Biochemist: The target is fluoroacetyl-CoA thioesterase, from the Terrabacteria group: MDRQLNVGIQGEARLTVDESNTAIAHGSGTVSVLATPALIALLENAAQNSVAPFLEAGNTTVGTMVNIKHLAATPVGLNVVAVSRLTELDGRRLVFEVEARDEVEVVATGVHERFIIKADSFMKRAANKSKS

The starting nanobody, numbered sequentially, is: QVQLVETGGGSVQAGDSLTLSCAASERTSDFSWQGWYRQVPGKEREPVAALGSSGEIKNYADSVEGRFTISRDNAKNTMYLRMSSLKPEDTAVYYCAAQKWDKSRGFRDYWGQGTQVTVSS

Structural biologist: All structures and outcomes here are computed predictions, and only experiments could confirm them.

Biochemist: What does G52L do in CDR2?

Structural biologist: By the model, it makes the nanobody much less likely to bind. Binder Gly52 only grazes target Glu12, and with leucine no reliable pose emerges. The branched side chain may fit poorly there.

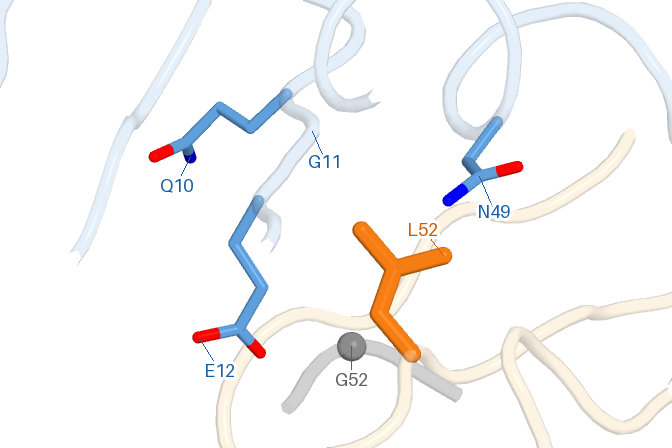
G52L near target Gly11, Glu12 and Asn49, with the old side chain gray, the new one orange and target residues blue. Each close-up shows one of several predicted models, with close polar atoms joined by dashes; the discussion ignores those that don't recur across predictions.

Biochemist: And S29Q/I57T, across CDR1 and CDR2?

Structural biologist: Predicted binding becomes far less likely. Binder position 29 loses its backbone hydrogen bond to target Arg14, as does Ser32 its bond to that residue's backbone. The smaller Thr57 keeps target Gln10 but loses Glu12. Either replacement could be responsible.

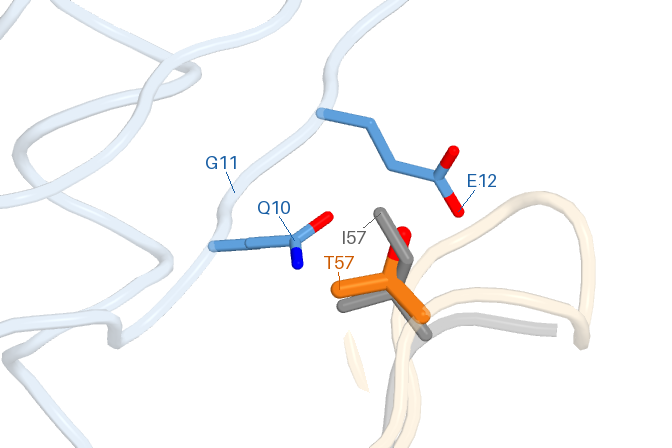
I57T beside target Gln10, Gly11 and Glu12.

Biochemist: What about F107Y in CDR3?

Structural biologist: This variant is more likely to bind, by the model, and becomes the baseline. Phenylalanine packs against target Ala41, Leu42 and Asn45, whereas tyrosine hydrogen-bonds to Asn45. The pose shifts: binder Ser32 loses its hydrogen bonds, and Trp33 and framework Tyr37 take over from Pro47 against target Pro53. That rearrangement may matter as much as the hydroxyl.

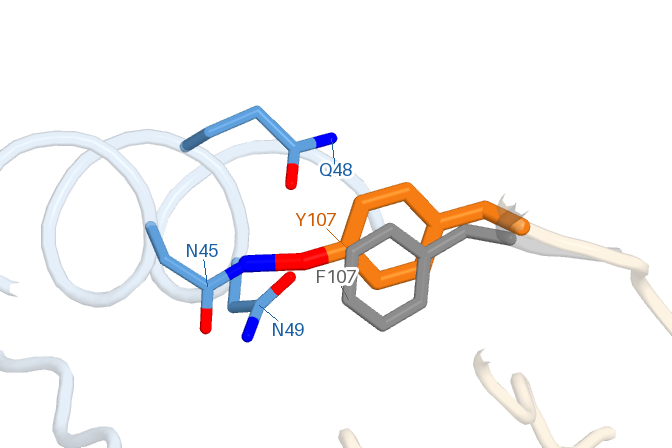
F107Y near target Asn45, Gln48 and Asn49, with the old binder laid onto the new pose.

Biochemist: How does G52E/Y107F fare?

Structural biologist: The model finds it much less likely to bind, with no dependable pose. It gives up the tyrosine that bonds to target Asn45 and puts a negative charge near target Glu12, where repulsion is plausible.

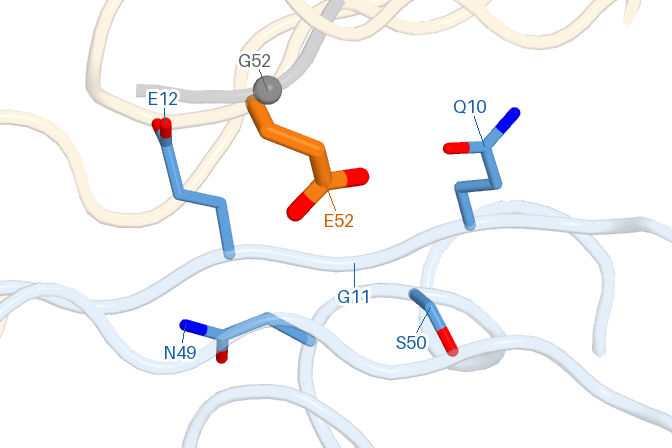
G52E near target Gly11, Glu12 and Asn49.

Biochemist: Next, D30S/S53Y in CDR1 and CDR2?

Structural biologist: Binding is predicted to be more likely, so both replacements join the baseline. Binder Tyr53 keeps serine's backbone hydrogen bond to target Glu12 and adds packing along the strand from Glu12 to Arg14. Binder position 30 has no stable contact before or after, and Tyr107 loses its hydrogen bond. This step cannot divide the credit.

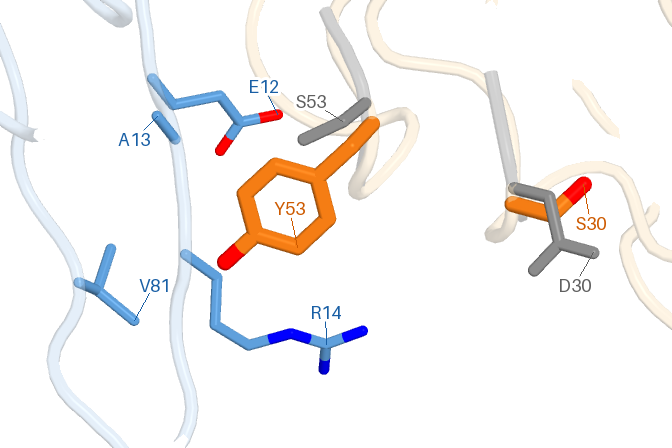
S53Y and D30S with target Glu12, Ala13 and Arg14.

Biochemist: What happens with S104G in CDR3?

Structural biologist: It is less likely to bind, by the model. Neither residue holds a contact, and binder Trp33 even gains one with target Ala52, so contacts don't explain it. Glycine may loosen the loop.

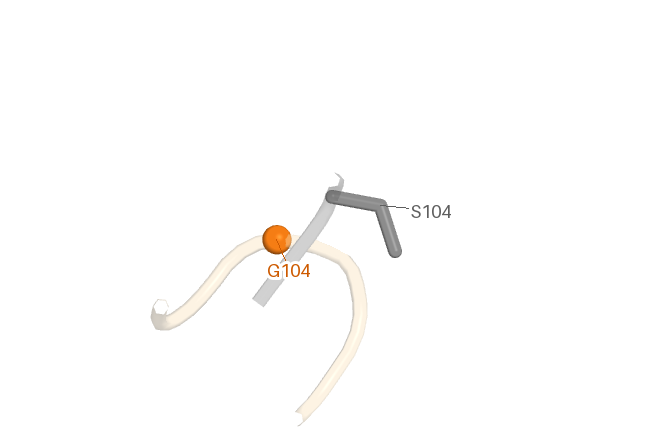
S104G, with the old binder laid onto the new pose and no target residue close enough to draw.

Biochemist: And I57W/Y107N?

Structural biologist: The predicted chance of binding drops sharply. Binder Trp57 keeps isoleucine's packing on target Gln10 and Glu12, reaches Val83 and hydrogen-bonds to Glu12. Binder Asn107 only brushes target Gln48, while tyrosine brushes Asn45 too. The added contacts evidently don't suffice, and the cause is unclear.

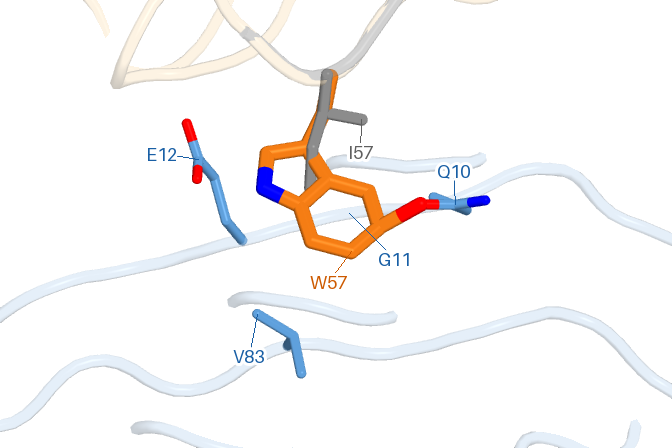
I57W with target Gln10, Glu12 and Val83.

Biochemist: What does reverting with Y53S do?

Structural biologist: The design is about as likely to bind, by the model, and the baseline stays. Serine loses the ring's packing on target Glu12, Ala13 and Arg14 but keeps the backbone hydrogen bond. So the ring looks dispensable, and D30S may have contributed to the earlier gain.

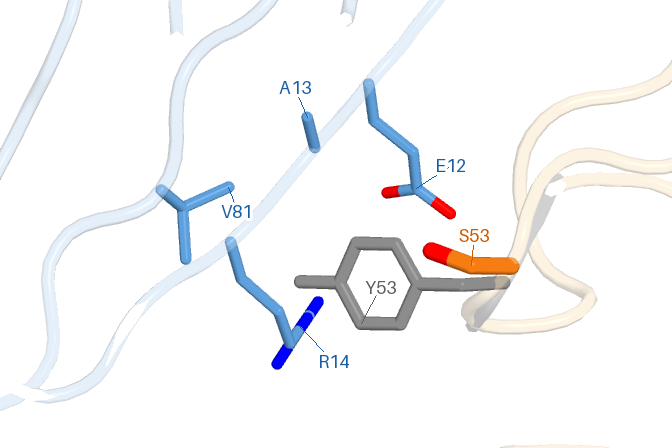
Y53S beside target Glu12, Ala13 and Arg14.

Biochemist: How about G52P/G55N, both in CDR2?

Structural biologist: The model makes binding far less likely. Both glycines lightly touch target Glu12. Binder Pro52 now packs against target Gly11, Asn55 has no lasting contact, and Tyr53 loses its backbone hydrogen bond. Replacing two flexible residues may distort the loop.

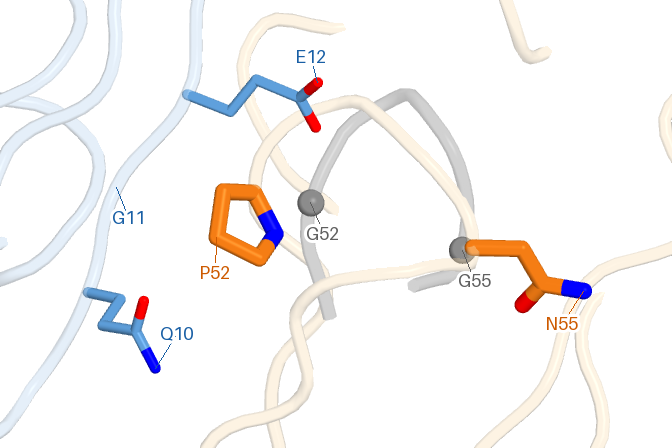
G52P and G55N near target Gln10, Gly11 and Glu12.

Biochemist: And G52N/N59E in the same loop?

Structural biologist: That pair is much less likely to bind, and the model settles on no pose. Baseline Asn59 packs against target Ile9 and Phe54 and hydrogen-bonds to the Gln10 backbone. Glutamate would bring charge to that partly nonpolar spot, though binder Asn52 may also hurt.

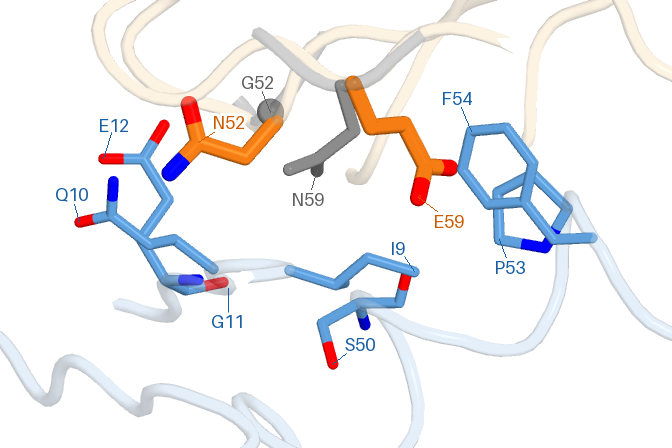
N59E and G52N laid onto the earlier pose, near target Ile9, Gln10, Glu12 and Phe54.

Biochemist: What does A50G do at the start of CDR2?

Structural biologist: It leaves the nanobody far less likely to bind, by the model. Alanine's methyl packs against target Pro53 and Phe54, while glycine scarcely reaches Pro53. The pose shifts, and binder Trp33 and Tyr37 lose that proline as Pro47 regains it. One methyl appears to seat this hydrophobic patch.

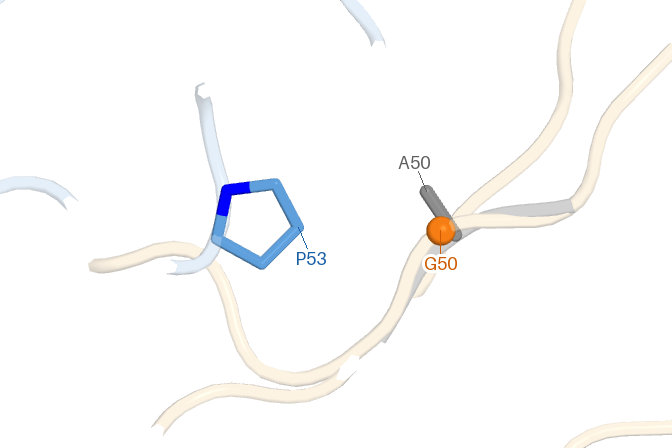
A50G at target Pro53, with the old binder laid onto the new pose.

Biochemist: What about W33L/N59S, in CDR1 and CDR2?

Structural biologist: Binding is predicted to be much less likely, with no trustworthy pose. Binder Trp33 covers target Asn49 and Pro53, and Asn59 bridges Ile9, Gln10 and Phe54. The smaller replacements may fall short of these partners.

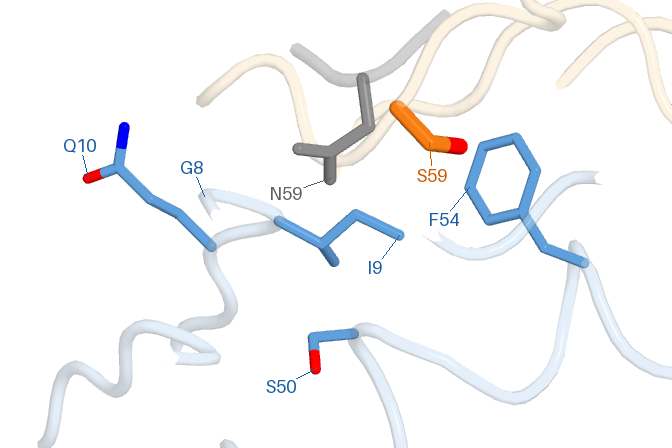
N59S laid onto the earlier pose, near target Ile9, Gln10 and Phe54.

Biochemist: And S32E/Y107L, in CDR1 and CDR3?

Structural biologist: The model finds it about equally likely to bind, so neither is kept. Binder Ser32 only skims target Asn49, whereas glutamate forms a salt bridge with target Arg14. Leucine loses tyrosine's faint contacts. The effects may cancel, or both may be small.

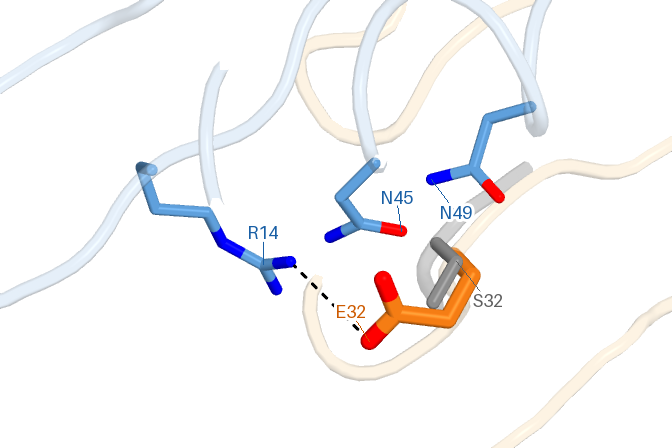
S32E with target Arg14, Asn45 and Asn49.

Biochemist: How does I57Q/Y107E do?

Structural biologist: It is far less likely to bind, by the model, and has no convincing pose. Glutamine replaces the nonpolar chain lying on target Gln10 and Glu12, and glutamate puts charge near target Asn45 and Gln48. Either could be costly.

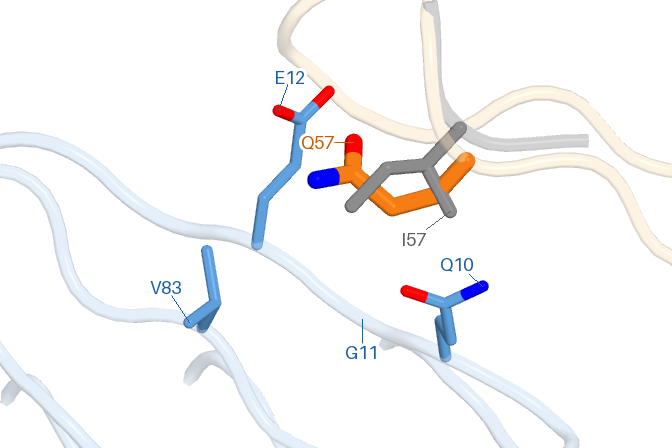
I57Q laid onto the earlier pose, near target Gln10, Glu12 and Val83.

Biochemist: And I57T/N59L?

Structural biologist: The predicted likelihood of binding falls steeply, leaving no reliable pose. Threonine offers less nonpolar surface to target Gln10 and Glu12, and leucine's side chain cannot hydrogen-bond to the Gln10 backbone.

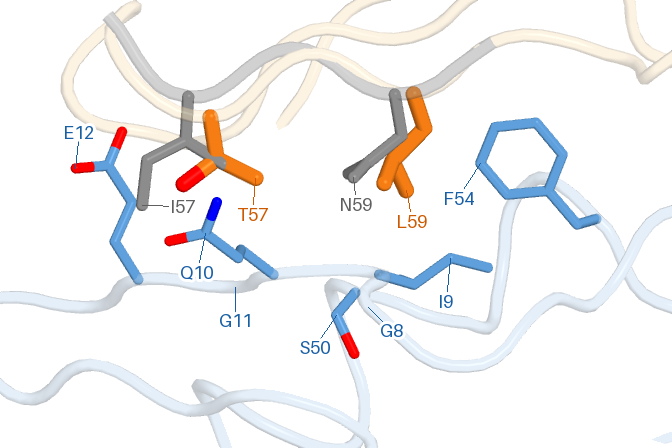
N59L and I57T laid onto the earlier pose, near target Ile9, Gln10, Glu12 and Phe54.

Biochemist: What about N59L alone?

Structural biologist: By the model, it too is much less likely to bind, again without a dependable pose. This replacement therefore does the damage even by itself. Leucine is close to asparagine in size, which suggests the amide's bond to the target backbone matters.

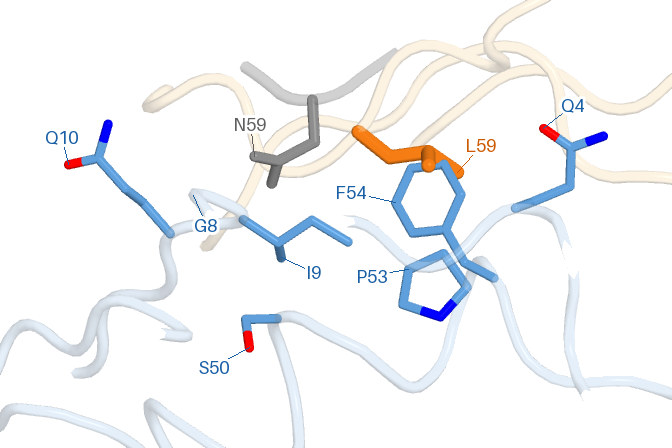
N59L laid onto the earlier pose, near target Ile9, Gln10 and Phe54.

Biochemist: What does Y53W/I57V do?

Structural biologist: The predicted chance of binding is essentially unchanged, and the baseline stands. Binder Trp53 keeps the backbone bond and packs against target Glu12 and Arg14, losing Ala13. Valine preserves isoleucine's contacts. It is shaped like threonine but lacks the hydroxyl, hinting that nonpolar character suits this site.

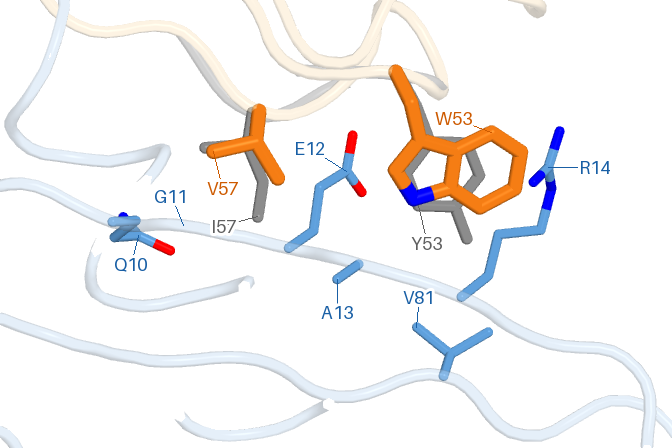
Y53W and I57V along target Gln10, Glu12 and Arg14.

Biochemist: And Q34M/G52M, in CDR1 and CDR2?

Structural biologist: The model finds this more likely to bind, and both are kept. Where glycine just grazes target Glu12, binder Met52 packs against Gly11, Glu12, Asn49 and Ser50, although binder Tyr53 loses its backbone bond. Unbranched, flexible methionine may fit a gap that leucine cannot. Binder position 34 has no stable contact either way, but an indirect contribution remains possible.

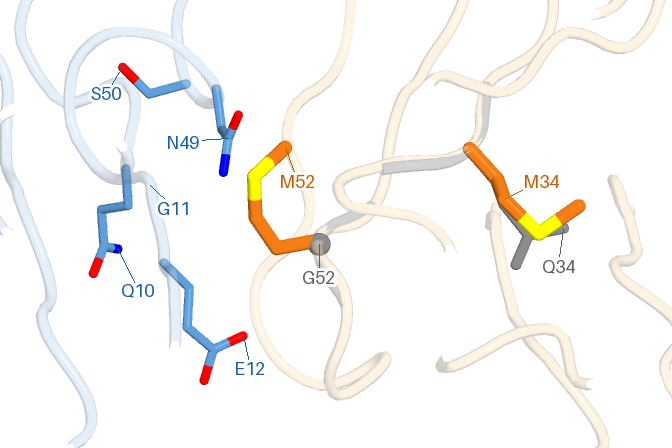
G52M and Q34M with target Gly11, Glu12, Asn49 and Ser50.

Biochemist: Which design is best overall?

Structural biologist: That one, carrying D30S/Q34M/G52M/S53Y/F107Y. It has a confidently predicted interface and is far more likely to bind than the start, by the model. Its sequence is: QVQLVETGGGSVQAGDSLTLSCAASERTSSFSWMGWYRQVPGKEREPVAALMYSGEIKNYADSVEGRFTISRDNAKNTMYLRMSSLKPEDTAVYYCAAQKWDKSRGYRDYWGQGTQVTVSS

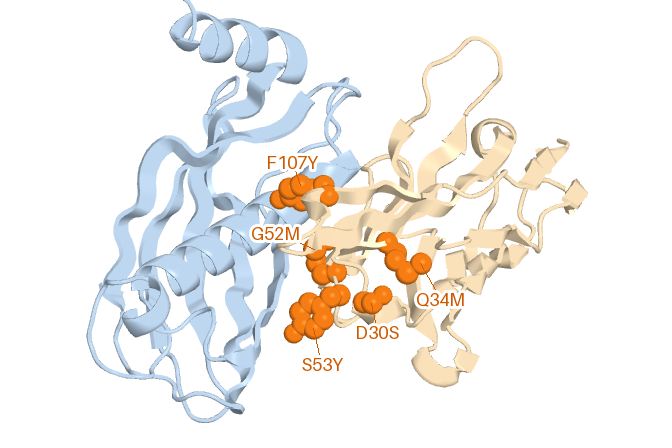
The final complex, with the target pale blue, the binder pale orange and side chains that differ from the start as orange spheres.

Biochemist: So what does this target want from a binder?

Structural biologist: The predictions favor covering two neighboring surfaces. On the target's helical patch around Pro53 and Phe54, they favor aromatic binder residues at 33 and 37 and alanine's methyl at 50. Along its strand from Ile9 to Arg14, they favor asparagine at binder position 59, isoleucine or valine at 57, and hydrogen bonds from Ser54 and the Ser29 backbone. Met52 spans the two surfaces, though it appears only together with Met34.

Binder position 53 accepts small or aromatic residues, and tyrosine is preferred to phenylalanine at 107 despite little final contact. The predictions disfavor glycine at binder positions 50 and 104 and leucine at 59 and, in the starting design, 52. With less certainty, since these come in pairs, they also disfavor proline at 52 and polar or acidic replacements at 52, 57 and 59.